# Antibody variants against an AsnC/Lrp family regulator

A loop glutamate, right beside an arginine at the end of a helix, marks this site on an AsnC/Lrp family transcriptional regulator from Paracoccaceae. The binder is an antibody Fv. All structures and binding outcomes here are computed, not measured.

Target: MRCVFVQFRCQPGKTYEVADAIYAREVVSELYSTSGDYDLIAKVYIPEEADVGHWLTGALFDIPGISRTLTTMTFKAF

Starting design: VH: QVQLVQSGAEVKKPGASVKVSCKAFGYIYPHQGIHWVRQAPGQGLEWVGWIRPDTGKTNYAQKFQGRVTMTRDTSISTAYMELSRLRSDDTAVYYCARPDGETPYLAIWGQGTMVTVSS VL: DIQMTQSPSSVSASVGDRVTIACRASESISKFLNWYQQRPGKAPQLLIYAASNLQSGVPSRFSGSGSGTDFTLTINSLQPEDFATYYCQQYYYISRTFGGGTKLEIK

Backbone model:
């Protein structure tokens, strides 16, 4: 498993509904509401051999109420 | 391979409680929950509830609220479902199931535990 | 309290037939629908995930389609080993609500 961070911008009034749907995917170890340009940040586990973009789309990005995402790839954990 | 092994069959009287265990073998992800699903004889599948091993967070079907408790012991990779105030219509096979690590769907199922409630 | 309604409740068909099973959700679940096969005396096995994706090891005669509230499972060229009960299941919510099942009987 490799770890990436995903930030979600949600449609107005949809943040908690989107958060619940993200949590229900069972692919997220941590999920927080945030201030700034995005509404949520998730720590996401992805299979080592997966195409990251394809996998995230199938697992998370098709959830209704998401307007924008930002994926931060990680390389080394300290 | 990931494998779920459940405790043996139980026979109980109405009003008693039953506790079913589900031990995981192989590589598991603690953020992926253990789901409990039951099937009465000749009937369909019914979702009972869920526990997330890393946090202990639970969610129960409304039908079972107040009668079911799900717990886990992460040191032995084991989840538990306890159902109290048993009735004859709780007679069913109880399954534990989980995602296979790469996906969010119930790909791995235990062998089932028959719980018979009879007077 | 999402409801999942399957139809028909049972089907009789011959080897080689094409069978279609329907599943309807009481509210939109996007594509977050699974199909399971359960043989008598066995635990359910995943066939289809995300409405249309075949699980590894599942024969290509199985296919799924649909989005939103209306979903179908199709079995092309029915085989004797396909005698089983089939369940849809939503996984949009943490609760994993199942349909009532469709028993497939071979004539």
């Amino acid at each position: 498993m490799r770890c990436v961070f995903v930030q979600f911008r949600c449609q107005p009034g949809k943040t908690y509904e989107v958060a619940d749907a993200i949590y229900a995917r069972e692919v997220v170890s941590e999920l927080y509401s945030t201030s700034g340009d995005y509404d949520l940040i998730a720590k996401v586990y992805i299979p080592e051999e997966a195409d990251v973009g394809h996998w995230l789309t199938g697992a998370l990005f098709d959830i209704p109420g998401i307007s924008r995402t930002l994926t931060t790839m990680t390389f080394k954990a300290f | 391979q990931v494998q779920l092994v459940q405790s043996g069959a139980e026979v109980k009287k109405p009003g008693a409680s039953v506790k079913v265990s589900c031990k995981a073998f192989g590589y598991i992800y603690p953020h992926q929950g253990i789901h409990w699903v039951r099937q009465a004889p000749g009937q369909g599948l019914e979702w009972v509830g869920w526990i997330r091993p890393d946090t202990g967070k639970t969610n129960y079907a409304q039908k079972f609220q107040g009668r079911v408790t799900m717990t886990r012991d992460t040191s032995i990779s084991t989840a538990y479902m306890e159902l109290s105030r048993l009735r004859s219509d709780d007679t069913a096979v109880y399954y534990c199931a989980r995602p296979d690590g790469e996906t969010p769907y119930l790909a791995i199922w235990g062998q089932g535990t028959m719980v018979t409630v009879s007077s | 309290d999402i409801q999942m309604t399957q139809s028909p409740s049972s089907v009789s068909a011959s080897v080689g037939d094409r069978v279609t099973i329907a599943c309807r959700a009481s509210e939109s679940i996007s594509k977050f629908l699974n199909w399971y096969q359960q043989r008598p005396g066995k635990a359910p096995q995943l066939l289809i995930y995300a409405a249309s994706n075949l699980q590894s090891g599942v024969p290509s005669r199985f296919s799924g389609s649909g989005s939103g509230t209306d979903f179908t499972l199709t079995i092309n060229s029915l085989q004797p080993e396909d005698f089983a009960t089939y369940y849809c299941q939503q996984y949009y919510y943490i609760s994993r609500t199942f349909g009532g099942g469709t028993k497939l009987e071979i004539k």

H: and L: mark the heavy and light chains, numbered sequentially rather than by an antibody scheme. Unprefixed residues belong to the target. At the start, Glu26 hydrogen-bonds with H:Gly33, H:His35 and H:Trp50 and forms a salt bridge with L:Arg96, while Arg25 lies against L:Phe32. Each variant is made from, and compared with, the best so far: the working design.

## 1. H:His31

The variant with H: histidine 31 to phenylalanine is predicted to bind more strongly. The histidine rests on Val27 and Tyr45, and phenylalanine keeps both while reaching Glu26 and Ser29. A larger, less polar ring probably suits this partly hydrophobic patch. This becomes the working design.

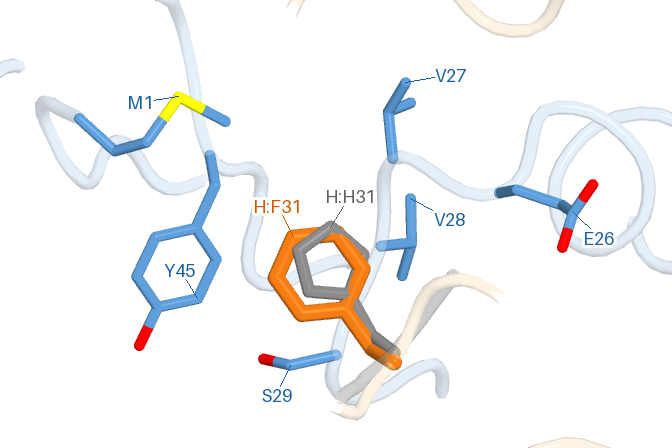
H: histidine 31 to phenylalanine, with the old side chain gray, the new one orange, and target residues including Val27 and Tyr45 blue. These views use one predicted model apiece and draw its polar contacts as dashes; some don't hold up in repeat predictions, and the text doesn't count them.

## 2. H:Arg52 and L:Tyr92

Changing H: arginine 52 to phenylalanine and L: tyrosine 92 to tryptophan has a strongly unfavorable predicted effect on binding. The arginine lies against Tyr23 and hydrogen-bonds to the backbone of Val28 and Ser29. Phenylalanine cannot donate those bonds and finds no stable contact. Tryptophan preserves the backbone bond to Arg25, so losing the arginine seems the likelier cause, though neither edit is tested alone.

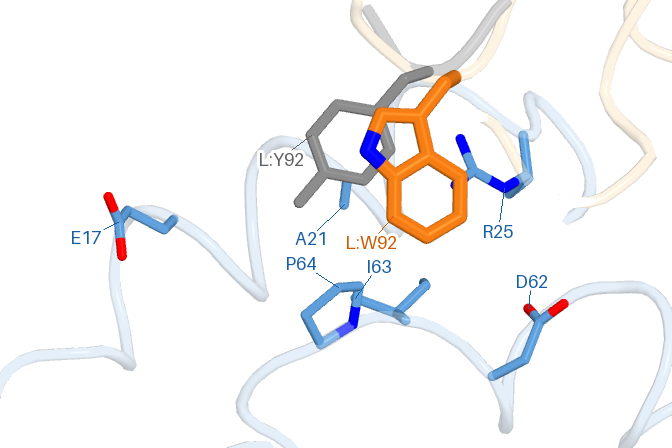
L: tyrosine 92 to tryptophan, near Arg25, Ile63 and Pro64.

## 3. H:Arg52 and L:Ile94

Should the binder carry H: arginine 52 to serine and L: isoleucine 94 to leucine, its affinity is expected to fall. The short serine only grazes Tyr23 and loses the bonds to the target backbone. Leucine keeps Ala24 but gives up Glu26. This again suggests that arginine's reach matters, although either edit could contribute.

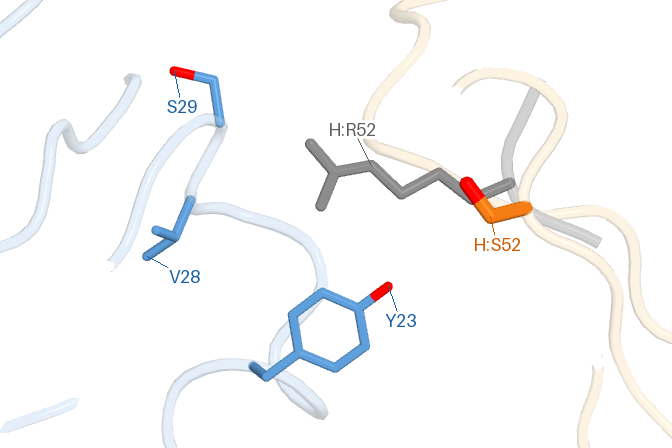
H: arginine 52 to serine, with Tyr23, Val28 and Ser29.

## 4. H:Phe31 and H:Gly33

As far as predicted binding goes, H: phenylalanine 31 to proline with H: glycine 33 to asparagine is detrimental. Proline gives up the ring's packing. Asparagine hydrogen-bonds to Glu26 in place of the glycine backbone, while H:Trp50 loses its own bond there. Lost packing and a disturbed Glu26 pocket are both plausible causes.

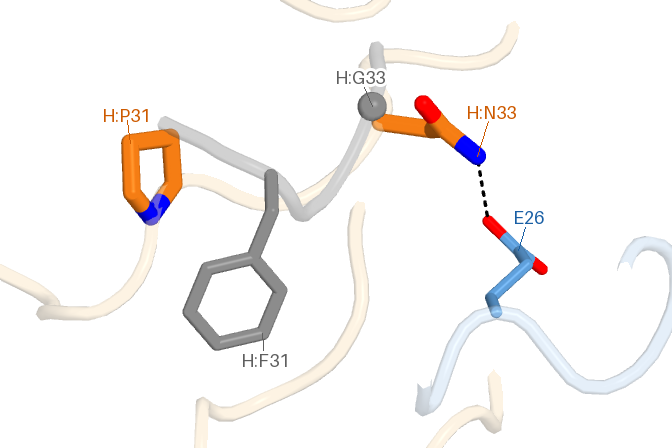
H: phenylalanine 31 to proline and H: glycine 33 to asparagine near Glu26, with the old binder overlaid on the new pose.

## 5. L:Phe32

The binder bearing L: phenylalanine 32 to glutamate is modelled to engage the target far less tightly than the working design. A ring covering Arg25 and Ile63 gives way to a carboxylate close to Asp62. The penalty probably combines lost packing with repulsion between negative charges.

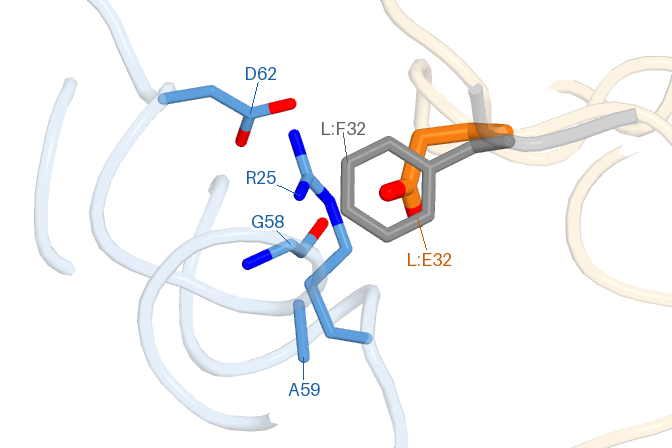
L: phenylalanine 32 to glutamate near Arg25 and Asp62, with the old binder overlaid on the new pose.

## 6. H:Tyr29 and L:Tyr91

With H: tyrosine 29 to lysine and L: tyrosine 91 to serine, the Fv is predicted to bind much as before. Lysine rests on Met1 as the tyrosine does. L:Ser91 still holds Arg25 through its backbone, an interaction that needs no ring.

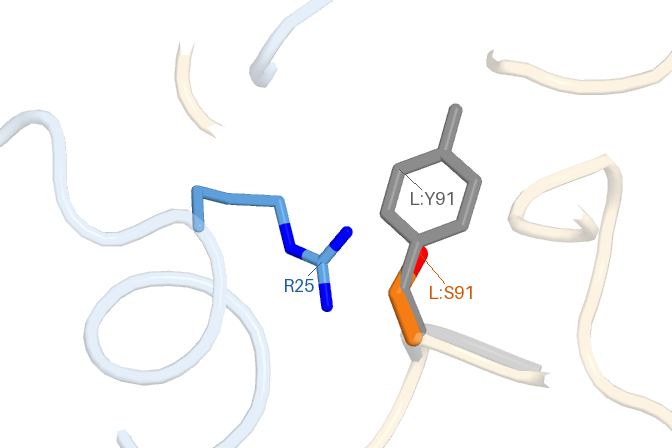
L: tyrosine 91 to serine, beside Arg25.

## 7. H:His35

The variant with H: histidine 35 to tyrosine is predicted to bind less strongly. Tyrosine keeps a hydrogen bond to Glu26 and adds packing, so the contacts do not explain the drop. The larger ring may fit the pocket poorly.

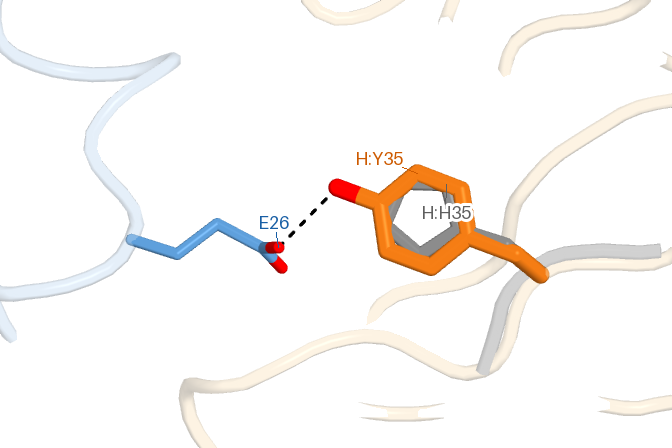
H: histidine 35 to tyrosine, beside Glu26.

## 8. H:Pro99

For H: proline 99 to alanine, the computed effect on binding is about neutral. Proline only brushes Glu26 and alanine makes no lasting contact, so there appears to be little to lose.

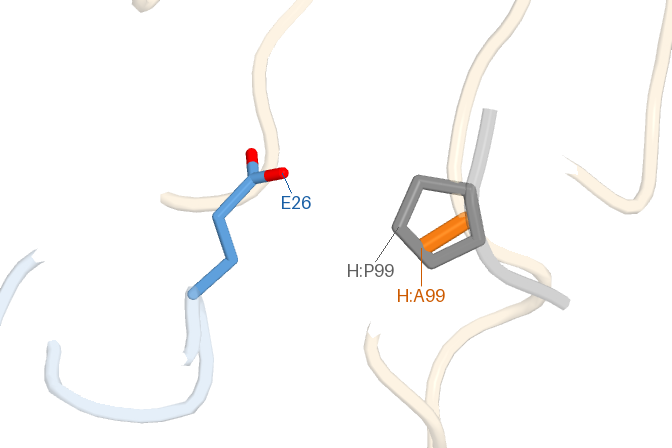
H: proline 99 to alanine, near Glu26.

## 9. L:Tyr91 and L:Tyr92

Should the binder carry L: tyrosine 91 to aspartate and L: tyrosine 92 to leucine, its affinity is expected to rise. Both positions keep their backbone bonds to Arg25, and aspartate adds a salt bridge to it. Leucine stays on Pro64 but leaves Ala21, and H:Trp50 loses its bond to Glu26.

The new charge pair is an appealing explanation, since uncharged serine brings no gain in design 6, but the edits are not separated. Both enter the working design.

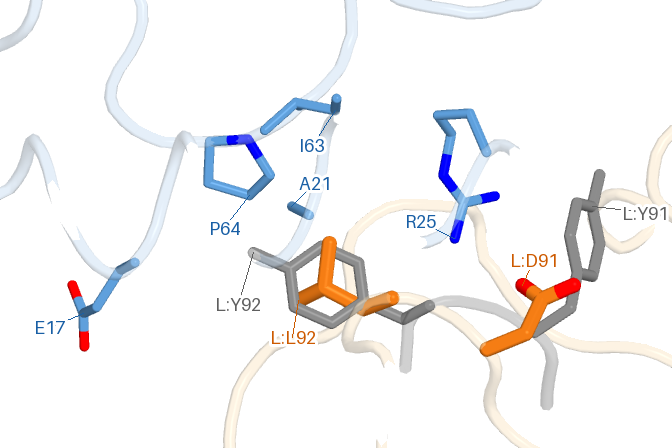
L: tyrosine 91 to aspartate and L: tyrosine 92 to leucine, with Ala21, Arg25 and Pro64.

## 10. H:Glu102

As far as modelled binding goes, H: glutamate 102 to glycine is roughly neutral. Glutamate skims Pro47, while glycine sits at the fringe of Met1, Val27 and Trp55. Neither makes much use of these nonpolar neighbors.

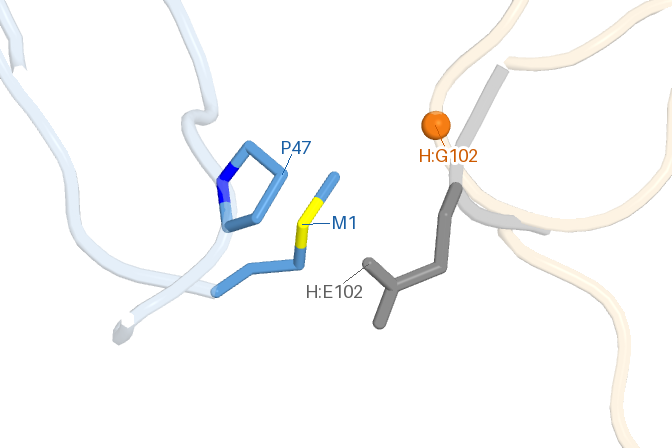
H: glutamate 102 to glycine, with Met1 and Pro47.

## 11. H:Tyr29

The binder bearing H: tyrosine 29 to methionine is predicted to engage the target about as tightly as the working design. Methionine lies against Met1, as tyrosine and lysine do. Quite different side chains seem able to supply this contact.

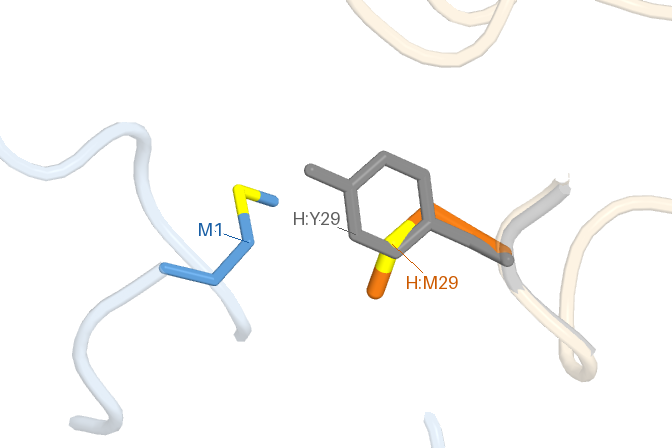
H: tyrosine 29 to methionine, beside Met1.

## 12. L:Lys31 and L:Ile94

With L: lysine 31 to alanine and L: isoleucine 94 to tyrosine, the Fv is expected to bind far less avidly. Alanine loses lysine's salt bridge with Asp62 and its bond to the Gly58 backbone. In the working design, L:Ile94 nestles against Asp20, Tyr23 and Ala24, with a backbone bond to Asp20. Tyrosine, perhaps too bulky, manages only glancing contact with Asp20 and Ala24. Either loss could matter.

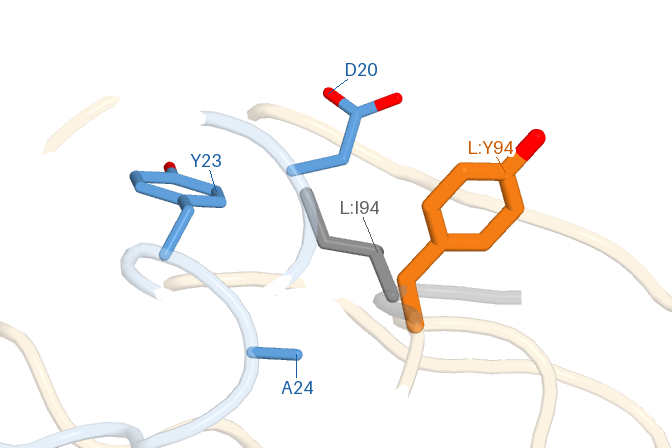
L: isoleucine 94 to tyrosine, with Asp20, Tyr23 and Ala24.

## 13. L:Lys31 and L:Tyr93

The variant with L: lysine 31 to asparagine and L: tyrosine 93 to arginine is predicted to bind about as strongly. The Asp62 salt bridge disappears, packing along Glu17, Asp20 and Ala21 fades, and L:Leu92 loses its bond to Arg25, so contacts alone do not explain the tolerance. It hints that losing L:Ile94 is the larger problem in design 12, unless the new arginine compensates here through nearby acidic residues.

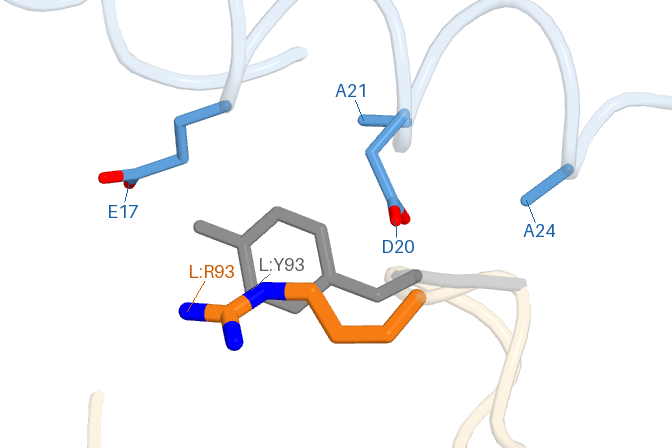
L: tyrosine 93 to arginine, with Glu17, Asp20, Ala21 and Ala24.

## 14. H:Glu102

Changing H: glutamate 102 to aspartate has an essentially neutral predicted effect on binding. The shorter side chain keeps the negative charge and makes only marginal contact with Pro47 and Trp55.

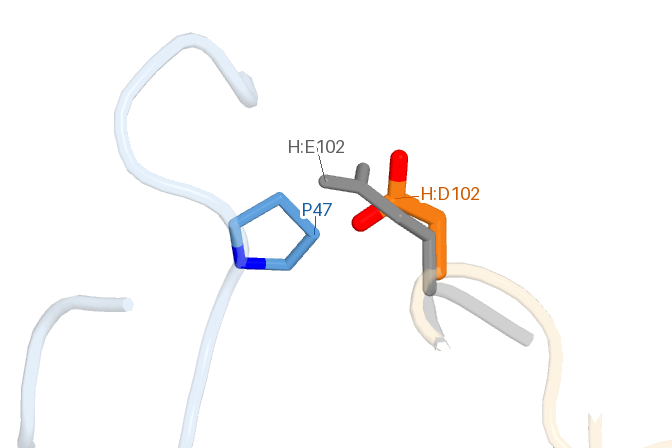
H: glutamate 102 to aspartate, near Pro47.

## 15. H:Asp54

Should the binder carry H: aspartate 54 to tyrosine, its affinity is expected to hold roughly steady. Aspartate hardly reaches Ser29, and tyrosine finds no consistent partner. H:Arg52 loses its bond to the Ser29 backbone without evident cost, suggesting that this bond alone is dispensable.

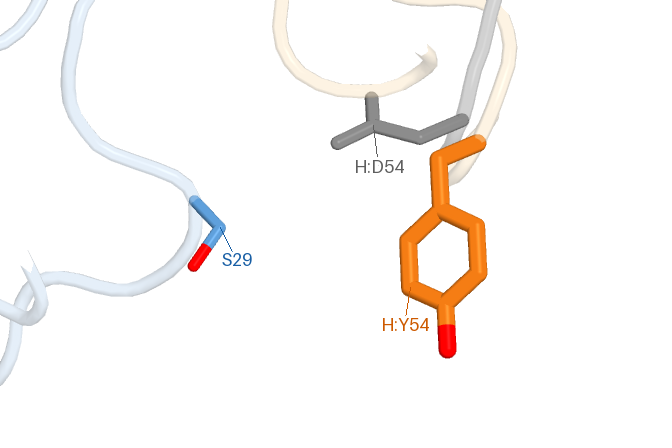
H: aspartate 54 to tyrosine, near Ser29.

## 16. H:Glu102

As far as predicted binding goes, H: glutamate 102 to leucine is beneficial. Where glutamate merely grazes Pro47, leucine settles among Met1, Val27, Tyr45, Ile46 and Pro47. Neither removing the charge with glycine nor shortening the acid to aspartate helps, so the gain probably comes from filling this hydrophobic patch. The edit is kept.

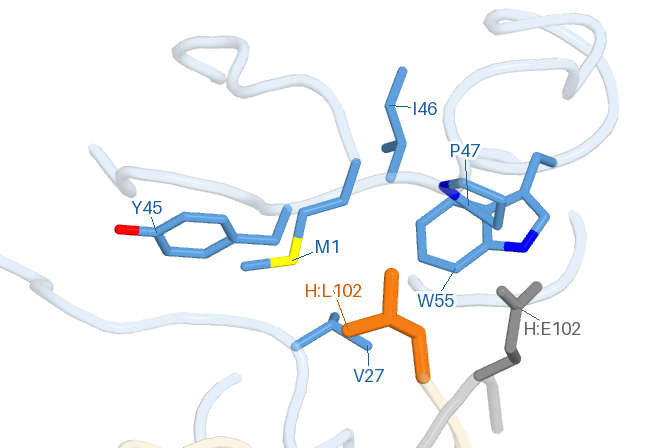
H: glutamate 102 to leucine, with Met1, Val27, Tyr45, Ile46, Pro47 and Trp55.

## What this target wants

Design 16 is the best overall, combining H:Phe31, H:Leu102, L:Asp91 and L:Leu92. It is predicted to bind far better than the start, and its interface is modelled with confidence.

Final design: VH: QVQLVQSGAEVKKPGASVKVSCKAFGYIYPFQGIHWVRQAPGQGLEWVGWIRPDTGKTNYAQKFQGRVTMTRDTSISTAYMELSRLRSDDTAVYYCARPDGLTPYLAIWGQGTMVTVSS VL: DIQMTQSPSSVSASVGDRVTIACRASESISKFLNWYQQRPGKAPQLLIYAASNLQSGVPSRFSGSGSGTDFTLTINSLQPEDFATYYCQQDLYISRTFGGGTKLEIK

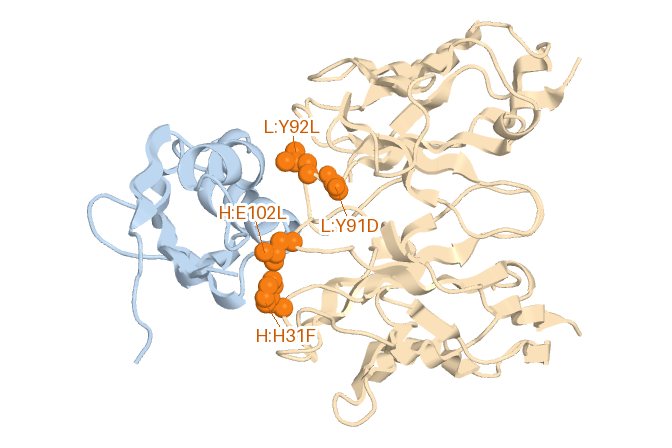
The final complex, with the target pale blue, the binder pale orange, and side chains that differ from the start as orange spheres.

The predictions favor a polar center flanked by hydrophobic packing. Around Glu26, they favor hydrogen bonds from H:Gln32, H:Gly33 and H:His35, plus the positive charge of L:Arg96. Around Arg25, they favor the ring of L:Phe32 and the acid of L:Asp91, the latter tested only alongside L:Leu92. Aromatic H:Phe31 and aliphatic H:Leu102 cover the Val27 and Tyr45 surface. Paired edits also support keeping H:Arg52, a long donor to the target backbone, and compact, nonpolar L:Ile94 against the helix.

H:Tyr29, H:Asp54 and H:Pro99 tolerate the replacements tried. The predictions disfavor an acid in place of L:Phe32 near Asp62 and a tyrosine in place of H:His35. Less directly, they also argue against replacing H:Phe31 with proline or enlarging H:Gly33 or L:Ile94.